Tuning a nanobody against ribosome hibernation promoting factor

The target is ribosome hibernation promoting factor from Chlamydiota: MVDKSKFENEGYTLDITGKNLTITDAIKTHVVEKLSKIEKFTNNILEVVVMLEVQKLAHTASIVMKFLHFRIQVHATTVDLYAAIDGAFQKLTKLIRKYKSKLQDHKAKDVSSIDMRVHVLKPIDELEDINDEIEKANLEEELKKYKIPEVVAKETLPLKMLTQDEAIMKLELSGDHFLIYKEEEDQKLKVIYKRDEDHLGIVEIEK

The starting binder is a nanobody: EVQLVESGGGLVQAGGSLRLSCVASGITIEDKIMAWYRQPPGNERDWVATILLRVRLYADSVKGRFTVSRDNAKNTLYLQMNSLEPEDTATYYCWDYDNKIWGQGTLVTVSS

Backbone model:
């Protein structure tokens, strides 16, 4: 609902970035208007990041929305940028509605964490699929087969104690392919991951 | 008929603060998408910040230093500028996206 009190801003920050496209006033206006409509369903938003990318005919819109205890990330790719933006916001709205009561829970568990180091390795194929790589000789392609993947990022992520239902929700809301957590009921370290669109897997680590 | 009048500009030393106001008449700005732009001397107008309802969007160059806000009772848009740098020197304009109306601007000069 619109805040109609006197001011002293209680809003949240939106960031829009673009890759291979200029963020025009029309794009900004469209994103801001779409986001303002989501405020009908929640007023606990702390920050929103929108990333827009054009690669050939693929237009991708990615949205990260942060709450006190949760982060939602959605993606949509189409042949039209505005359709990609609309699709991403539609997915975001569905997740907000699905998990509305849990997103507003001030007592959501975030009290037990263990720092984990996650090393992200850059696959050689992603590095070499930029347009100019095709122009290089087949000899260079053979040499790539012997390259060692590079570490491009190091992250420290908290290990959270979650029930299975909470882990499912956080995985779905994050848009990630996997989530490492400590199961609340049996205290075991587990990895929940996407097998396909409708199915999840859980790996239990015994120690 | 629709008018936007900026005020609050002036000379300020680097590191200082300044608050700009944009008083609107002929429209109610509470639910309008509004923005601040600036035009450095000899350059094009650059976008600074946008506000709609609770959404706030900032240019990278001002993020963390500037805050846009609105007083609905006074029908006034504000820009709080902190930690000012000489590169912030510009004429600052208020912009109404729906009516495509600019204010006349207010000059901000940041000295070393």

The site spans a target strand, Tyr12 to Asp15, a helical face from Asp25 to Glu39, and nearby loop residues. Numbering is sequential along each chain rather than by an antibody scheme. All structures and binding outcomes here come from computation, not from measurement. Each mutant is compared with the parent, meaning the best design so far.

Problem: What is the net effect on binding of Val55Leu in the binder's CDR2?

Solution: A large predicted loss. Val55 nestles between the target's strand and helix, against Tyr12, Leu14, Val32, Leu35 and Ser36. With leucine, the model finds no reliable binding arrangement. Both side chains are hydrophobic, so the likely trouble is fitting a longer, differently branched one into a snug space. The parent stays.

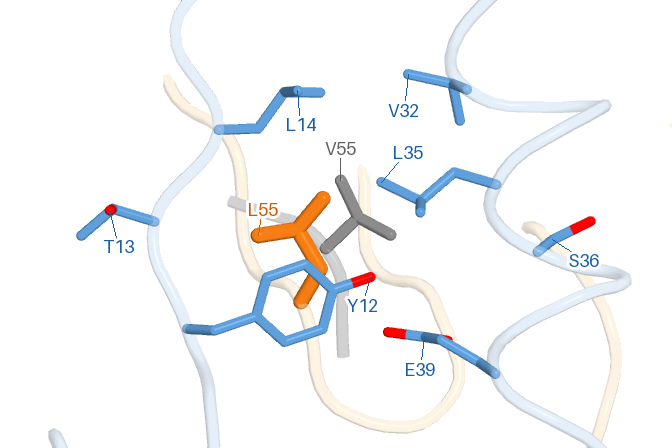
Val55Leu beside target Tyr12, Leu14, Val32 and Leu35, with the old side chain gray, the new one orange and target residues blue. Here and below, any dashes link polar atoms that lie close in one sampled model; the text goes by what most predictions agree on, which may be fewer bonds.

Problem: Could Leu52Met and Leu57Trp, both in CDR2, boost binding?

Solution: No, predicted binding falls sharply. Leu52 rests on target Val32, Glu33 and Ser36, while Leu57 lies against Leu14, Asp15, Ile16 and Lys28. The mutant has no dependable placement. Tryptophan may be too bulky, but the flexible methionine could also be responsible. Neither is kept.

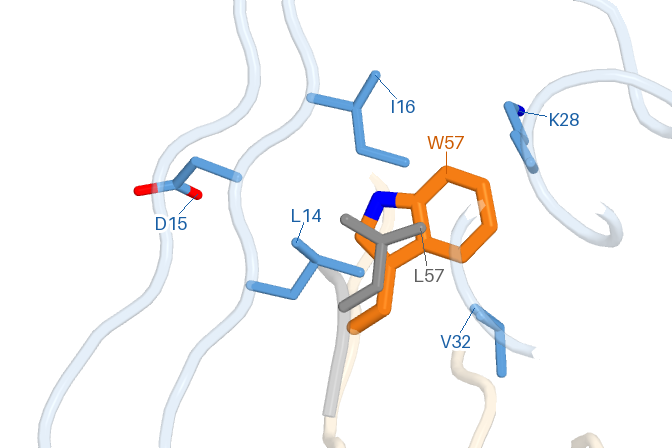
Leu57Trp near target Leu14, Asp15, Ile16 and Lys28.

Problem: How would Ile33Leu in CDR1, with Leu52Tyr, change the interaction?

Solution: Its predicted strength stays about the same. Binder Leu33 keeps isoleucine's contact with target Thr29 but loses Val32. Tyr52 covers the same helix residues as leucine, so a ring can evidently fit there. Binder Arg56 also stops resting against target Tyr12. The parent stays.

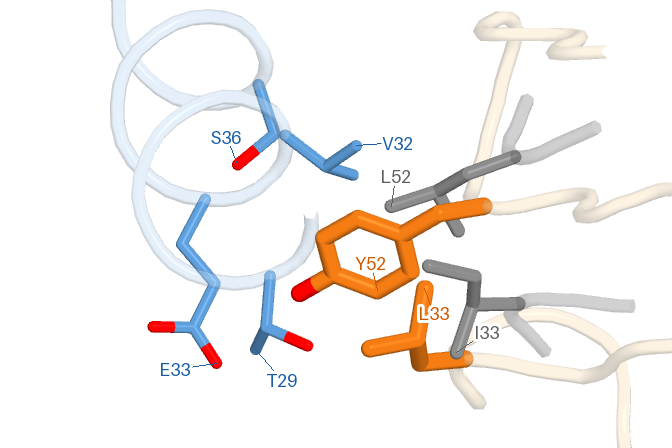
Leu52Tyr and Ile33Leu beside target Thr29, Val32, Glu33 and Ser36.

Problem: Is Ile33Leu alone tolerated without loss of affinity?

Solution: Yes, and predicted affinity even improves. Leu33 again touches target Thr29 without Val32, and the hydrogen bond to target Asp25 passes from binder Tyr37 to Tyr97. These contacts do not clearly explain the gain, though the comparison suggests that Tyr52 cancelled it in the previous mutant. This becomes the parent.

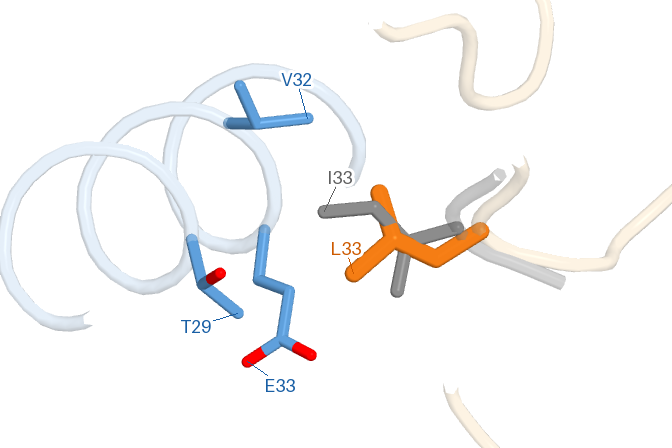
Ile33Leu near target Thr29, Val32 and Glu33.

Problem: Do Arg56Lys and Leu57Asp in CDR2 send binding up, down or leave it flat?

Solution: Far down, in the prediction. Arg56 pairs its backbone with target Tyr12 and Leu14, as neighboring strands do in a sheet, and leans on Tyr12. No convincing complex emerges for the mutant. Lysine preserves the positive charge, whereas aspartate puts a negative one against hydrophobic Leu14 and Ile16, making it the likelier cause. Both are dropped.

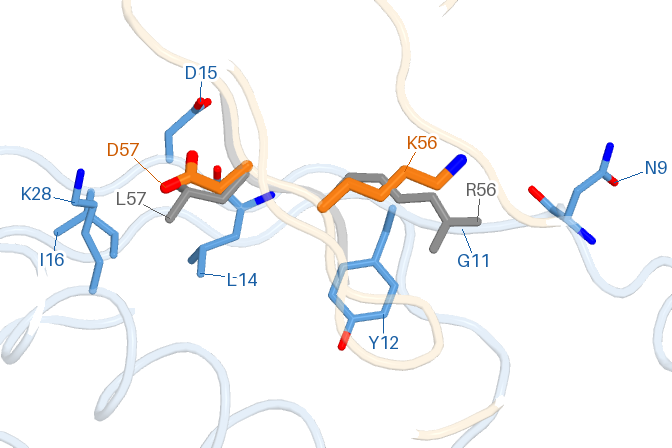
Leu57Asp and Arg56Lys laid onto the parent's pose, near target Tyr12, Leu14, Asp15 and Ile16.

Problem: Does Arg54Ala in CDR2 hurt or help binding?

Solution: It is predicted to hurt. Alanine preserves the hydrogen bonds from the binder's backbone to target Tyr12 and Glu39, and still touches both. It loses arginine's contact with target Asn43, including a hydrogen bond to that residue's backbone. Binder Arg56 gains a bond to the backbone of target Glu10, apparently too little to replace the lost reach. Arg54 stays.

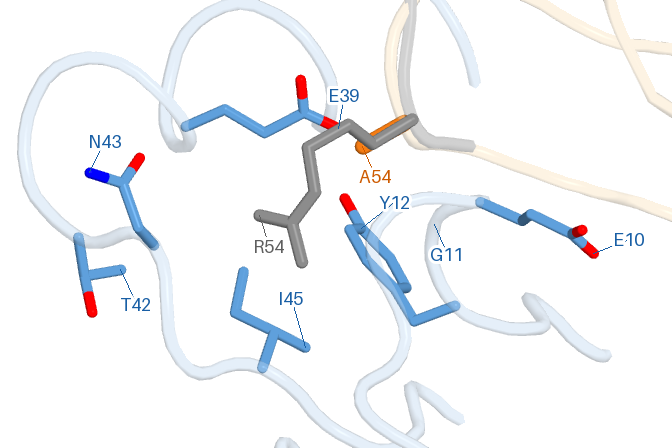
Arg54Ala among target Tyr12, Glu39, Thr42 and Asn43.

Problem: What is the net effect of combining Arg56Lys with Tyr97Leu in CDR3?

Solution: A net loss in predicted binding. Lys56 keeps the backbone pairing but no longer leans on target Tyr12. Leu97 touches target Thr29 and, lacking a hydroxyl, gives up the bond to Asp25, which binder Tyr37 resumes. Either mutation could carry the cost, and neither is kept. Still, the complex survives with Lys56, which points to Asp57 in the earlier collapse.

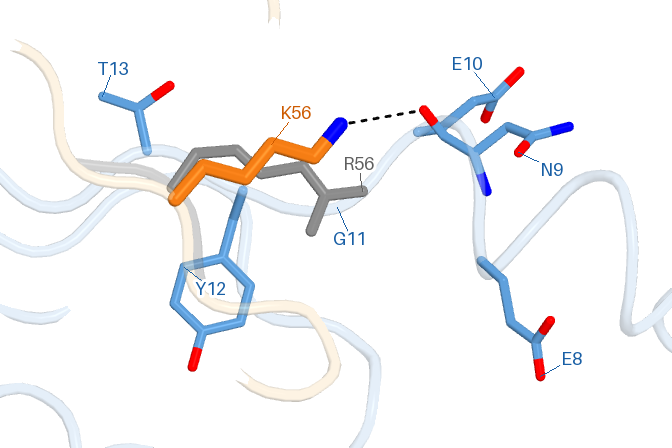
Arg56Lys near target Glu10, Gly11, Tyr12 and Thr13.

Problem: Could Leu53Trp and Arg56Asn, both in CDR2, raise affinity?

Solution: No, they are expected to lower it greatly. Leu53 only grazes target Ser36 and Glu39, and the mutant cannot be placed with confidence. Tryptophan adds bulk at that edge, while asparagine removes a long, positive side chain from beside target Tyr12. Their effects cannot be separated, and the parent stays.

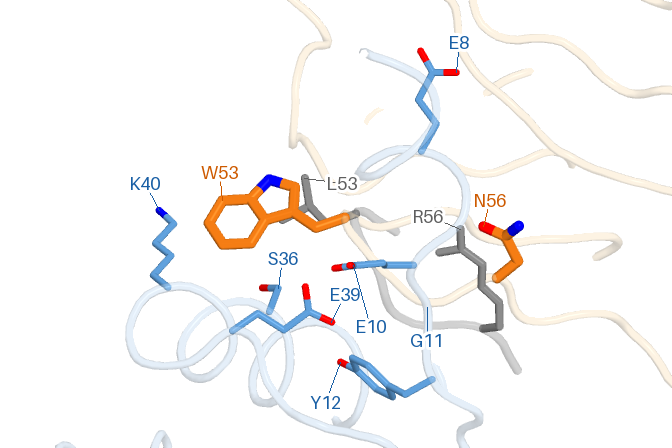
Arg56Asn and Leu53Trp near target Glu10, Tyr12, Ser36 and Glu39.

Problem: How would Leu52Asp change the interaction?

Solution: It would weaken it severely, according to the model. Leucine's seat on target Val32, Glu33 and Ser36 gives way to no reliable complex. Aspartate probably covers Val32 poorly and repels Glu33. Since the larger tyrosine held this seat, charge looks a likelier obstacle than lack of room. Leu52 stays.

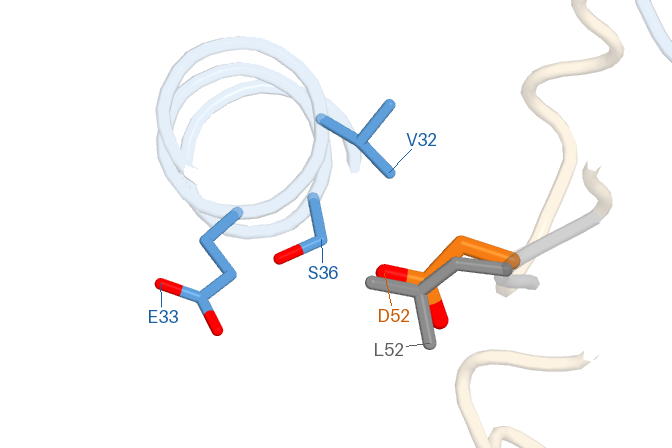
Leu52Asp beside target Val32, Glu33 and Ser36.

Problem: Are Arg56Lys and Leu57Glu tolerated together?

Solution: No, much of the predicted affinity is lost. The parent's strand pairing and Leu57's contacts with target Leu14, Ile16 and Lys28 are replaced by an uncertain placement. Glutamate's extra length offers no rescue over aspartate. An acid probably suits neither this hydrophobic patch nor nearby target Asp15, although Lys56 may contribute. The parent stays.

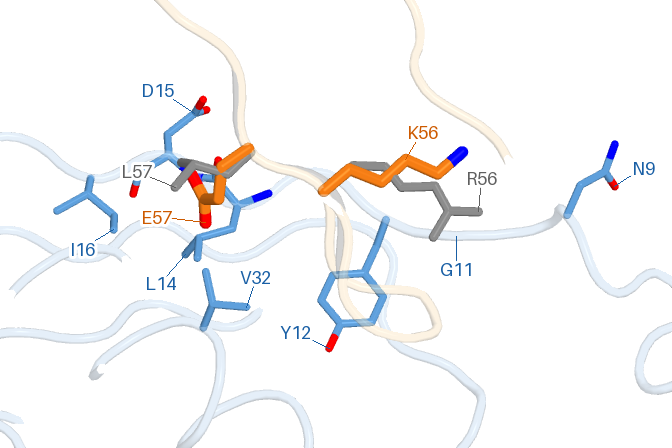
Leu57Glu and Arg56Lys laid onto the parent's pose, near target Tyr12, Leu14, Asp15 and Ile16.

Problem: Up, down or flat: how does Leu53Asn affect binding?

Solution: Up, in the prediction. Like leucine, asparagine merely brushes target Ser36 and Glu39, so the contacts offer no explanation. A small polar side chain may suit this polar edge, or favor the loop's bound shape. This mutant, carrying Leu33 and Asn53, becomes the parent.

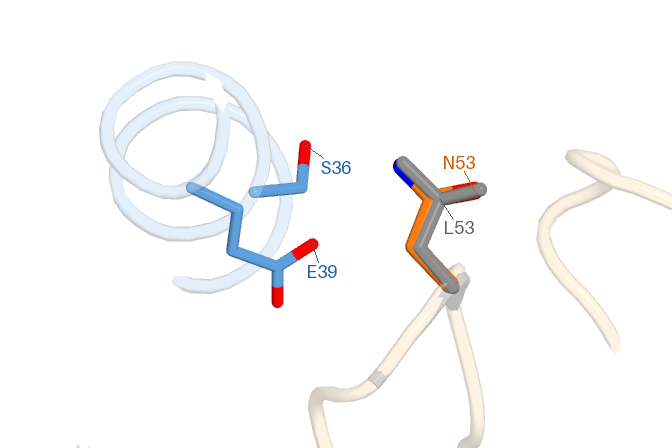
Leu53Asn near target Ser36 and Glu39.

Problem: Does Arg54Phe hurt or help binding?

Solution: It hurts predicted binding. The ring adds contacts with target Phe7 and Glu8 and still touches Gly11, Tyr12 and Glu39. The backbone pairing with Tyr12 survives, but the hydrogen bonds to Glu39 and the backbone of Asn43 disappear. Broader packing seems a poor trade for arginine's polar interactions. Arg54 stays.

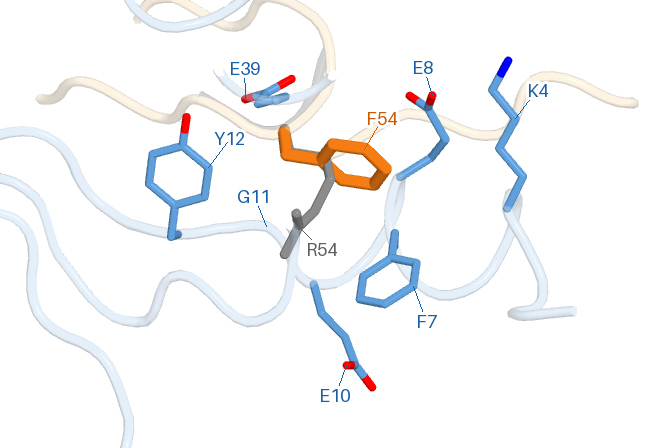
Arg54Phe among target Phe7, Glu8, Tyr12 and Glu39.

Problem: What is the net effect of Arg54Ser?

Solution: A net loss is predicted. Serine keeps the bonds from the binder's backbone to target Tyr12 and Glu39, but stops packing against Gly11 and Glu39 and cannot reach Asn43. Alanine, phenylalanine and serine all lack arginine's charge and its bond to that loop, suggesting that polarity alone is insufficient. The parent stays.

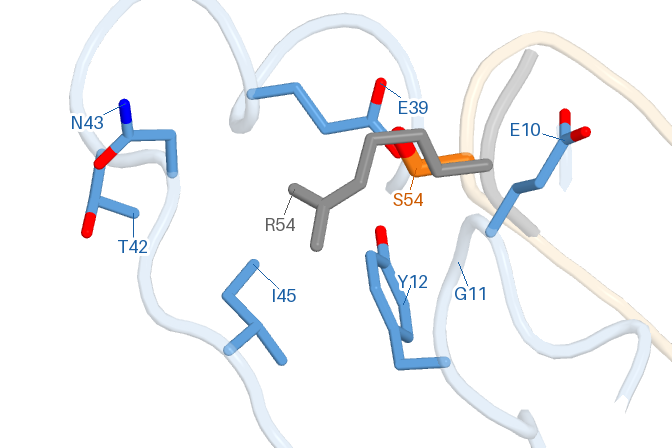
Arg54Ser near target Gly11, Tyr12, Glu39 and Asn43.

Problem: Could Leu52Glu with Leu57Phe boost binding?

Solution: No, the pair is predicted to reduce binding drastically. Both leucines lose their defined places, one on the target helix and the other against target Leu14, Ile16 and Lys28, as no trustworthy complex emerges. Glutamate brings an acid toward target Glu33, as aspartate did, and phenylalanine may crowd the strand. Either might suffice, and both are dropped.

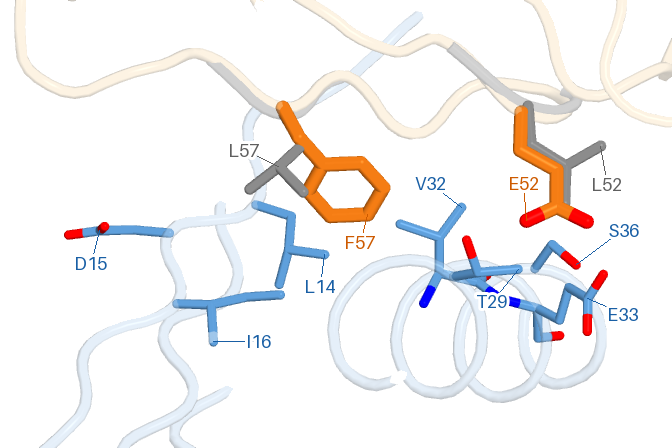
Leu57Phe and Leu52Glu laid onto the parent's pose, near target Leu14, Ile16, Val32 and Glu33.

Problem: How would Leu57Ala with Tyr97Asn change the interaction?

Solution: It is predicted to strengthen it. Ala57 touches only target Leu14, giving up Ile16 and Lys28. Asn97 loses tyrosine's hold on target Asp25 and just skims Thr29 and Glu33. Meanwhile, binder Tyr37 settles against Asp25, Thr50 meets Val32, and Arg54 bonds to the backbone of Glu39. Smaller side chains may let the binder seat better, though neither mutation can be credited alone. This becomes the parent.

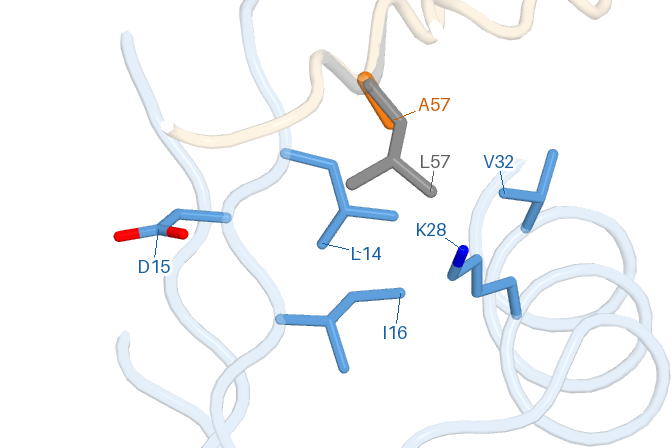
Leu57Ala near target Leu14, Ile16, Lys28 and Val32.

Problem: Is Asp98Lys in CDR3 tolerated without loss of affinity?

Solution: Yes, with predicted affinity about unchanged. Asp98 lay near the like-charged target Glu33 in the starting design, but in this parent it makes no lasting contact, and neither does lysine. The charge reversal seems too remote to matter, and the parent stays.

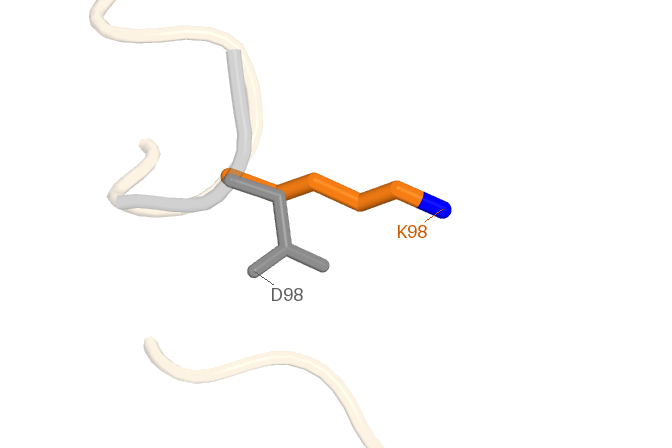
Asp98Lys, with no target residue close enough to be drawn.

The best design carries Ile33Leu, Leu53Asn, Leu57Ala and Tyr97Asn. It has a confidently modelled interface and far better predicted binding than the start.

Its sequence is: EVQLVESGGGLVQAGGSLRLSCVASGITIEDKLMAWYRQPPGNERDWVATILNRVRAYADSVKGRFTVSRDNAKNTLYLQMNSLEPEDTATYYCWDNDNKIWGQGTLVTVSS

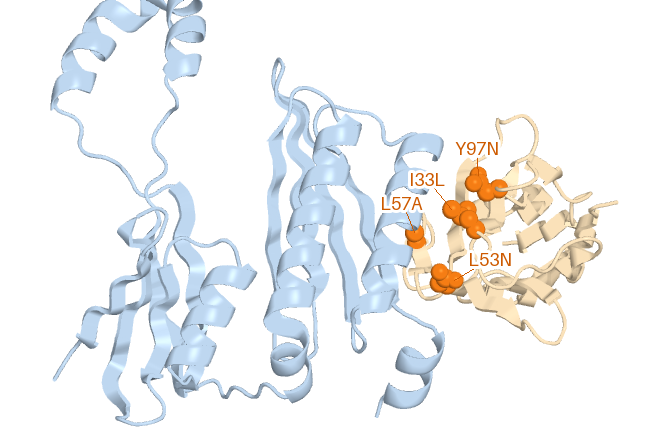
The whole final complex, with the target pale blue, the binder pale orange and side chains that differ from the start as orange spheres.

The predictions favor a binder whose CDR2 pairs its backbone with target Tyr12 and Leu14 and fits a compact Val55 between strand and helix. They favor arginine at binder position 54, which in the final model forms a salt bridge with target Glu39 and bonds to the backbones of Glu39 and Thr42. Arg56, leaning on target Tyr12, also looks worth keeping, though it was never changed alone.

Along the target helix, the favored binder has leucines at positions 33 and 52 covering Val32, supported by Thr50, with Trp47 on Lys28 and Tyr37 bonded to Asp25. Binder Lys63 adds a salt bridge to target Asp15. Polar Asn53 suits the edge, and the smaller Ala57 and Asn97 are favored as a pair.

The predictions argue against leucine at binder position 55, replacing Arg54, and negative charge at 52. Acids or large rings at 57, and tryptophan at 53, also look risky, although each was tried only alongside another mutation.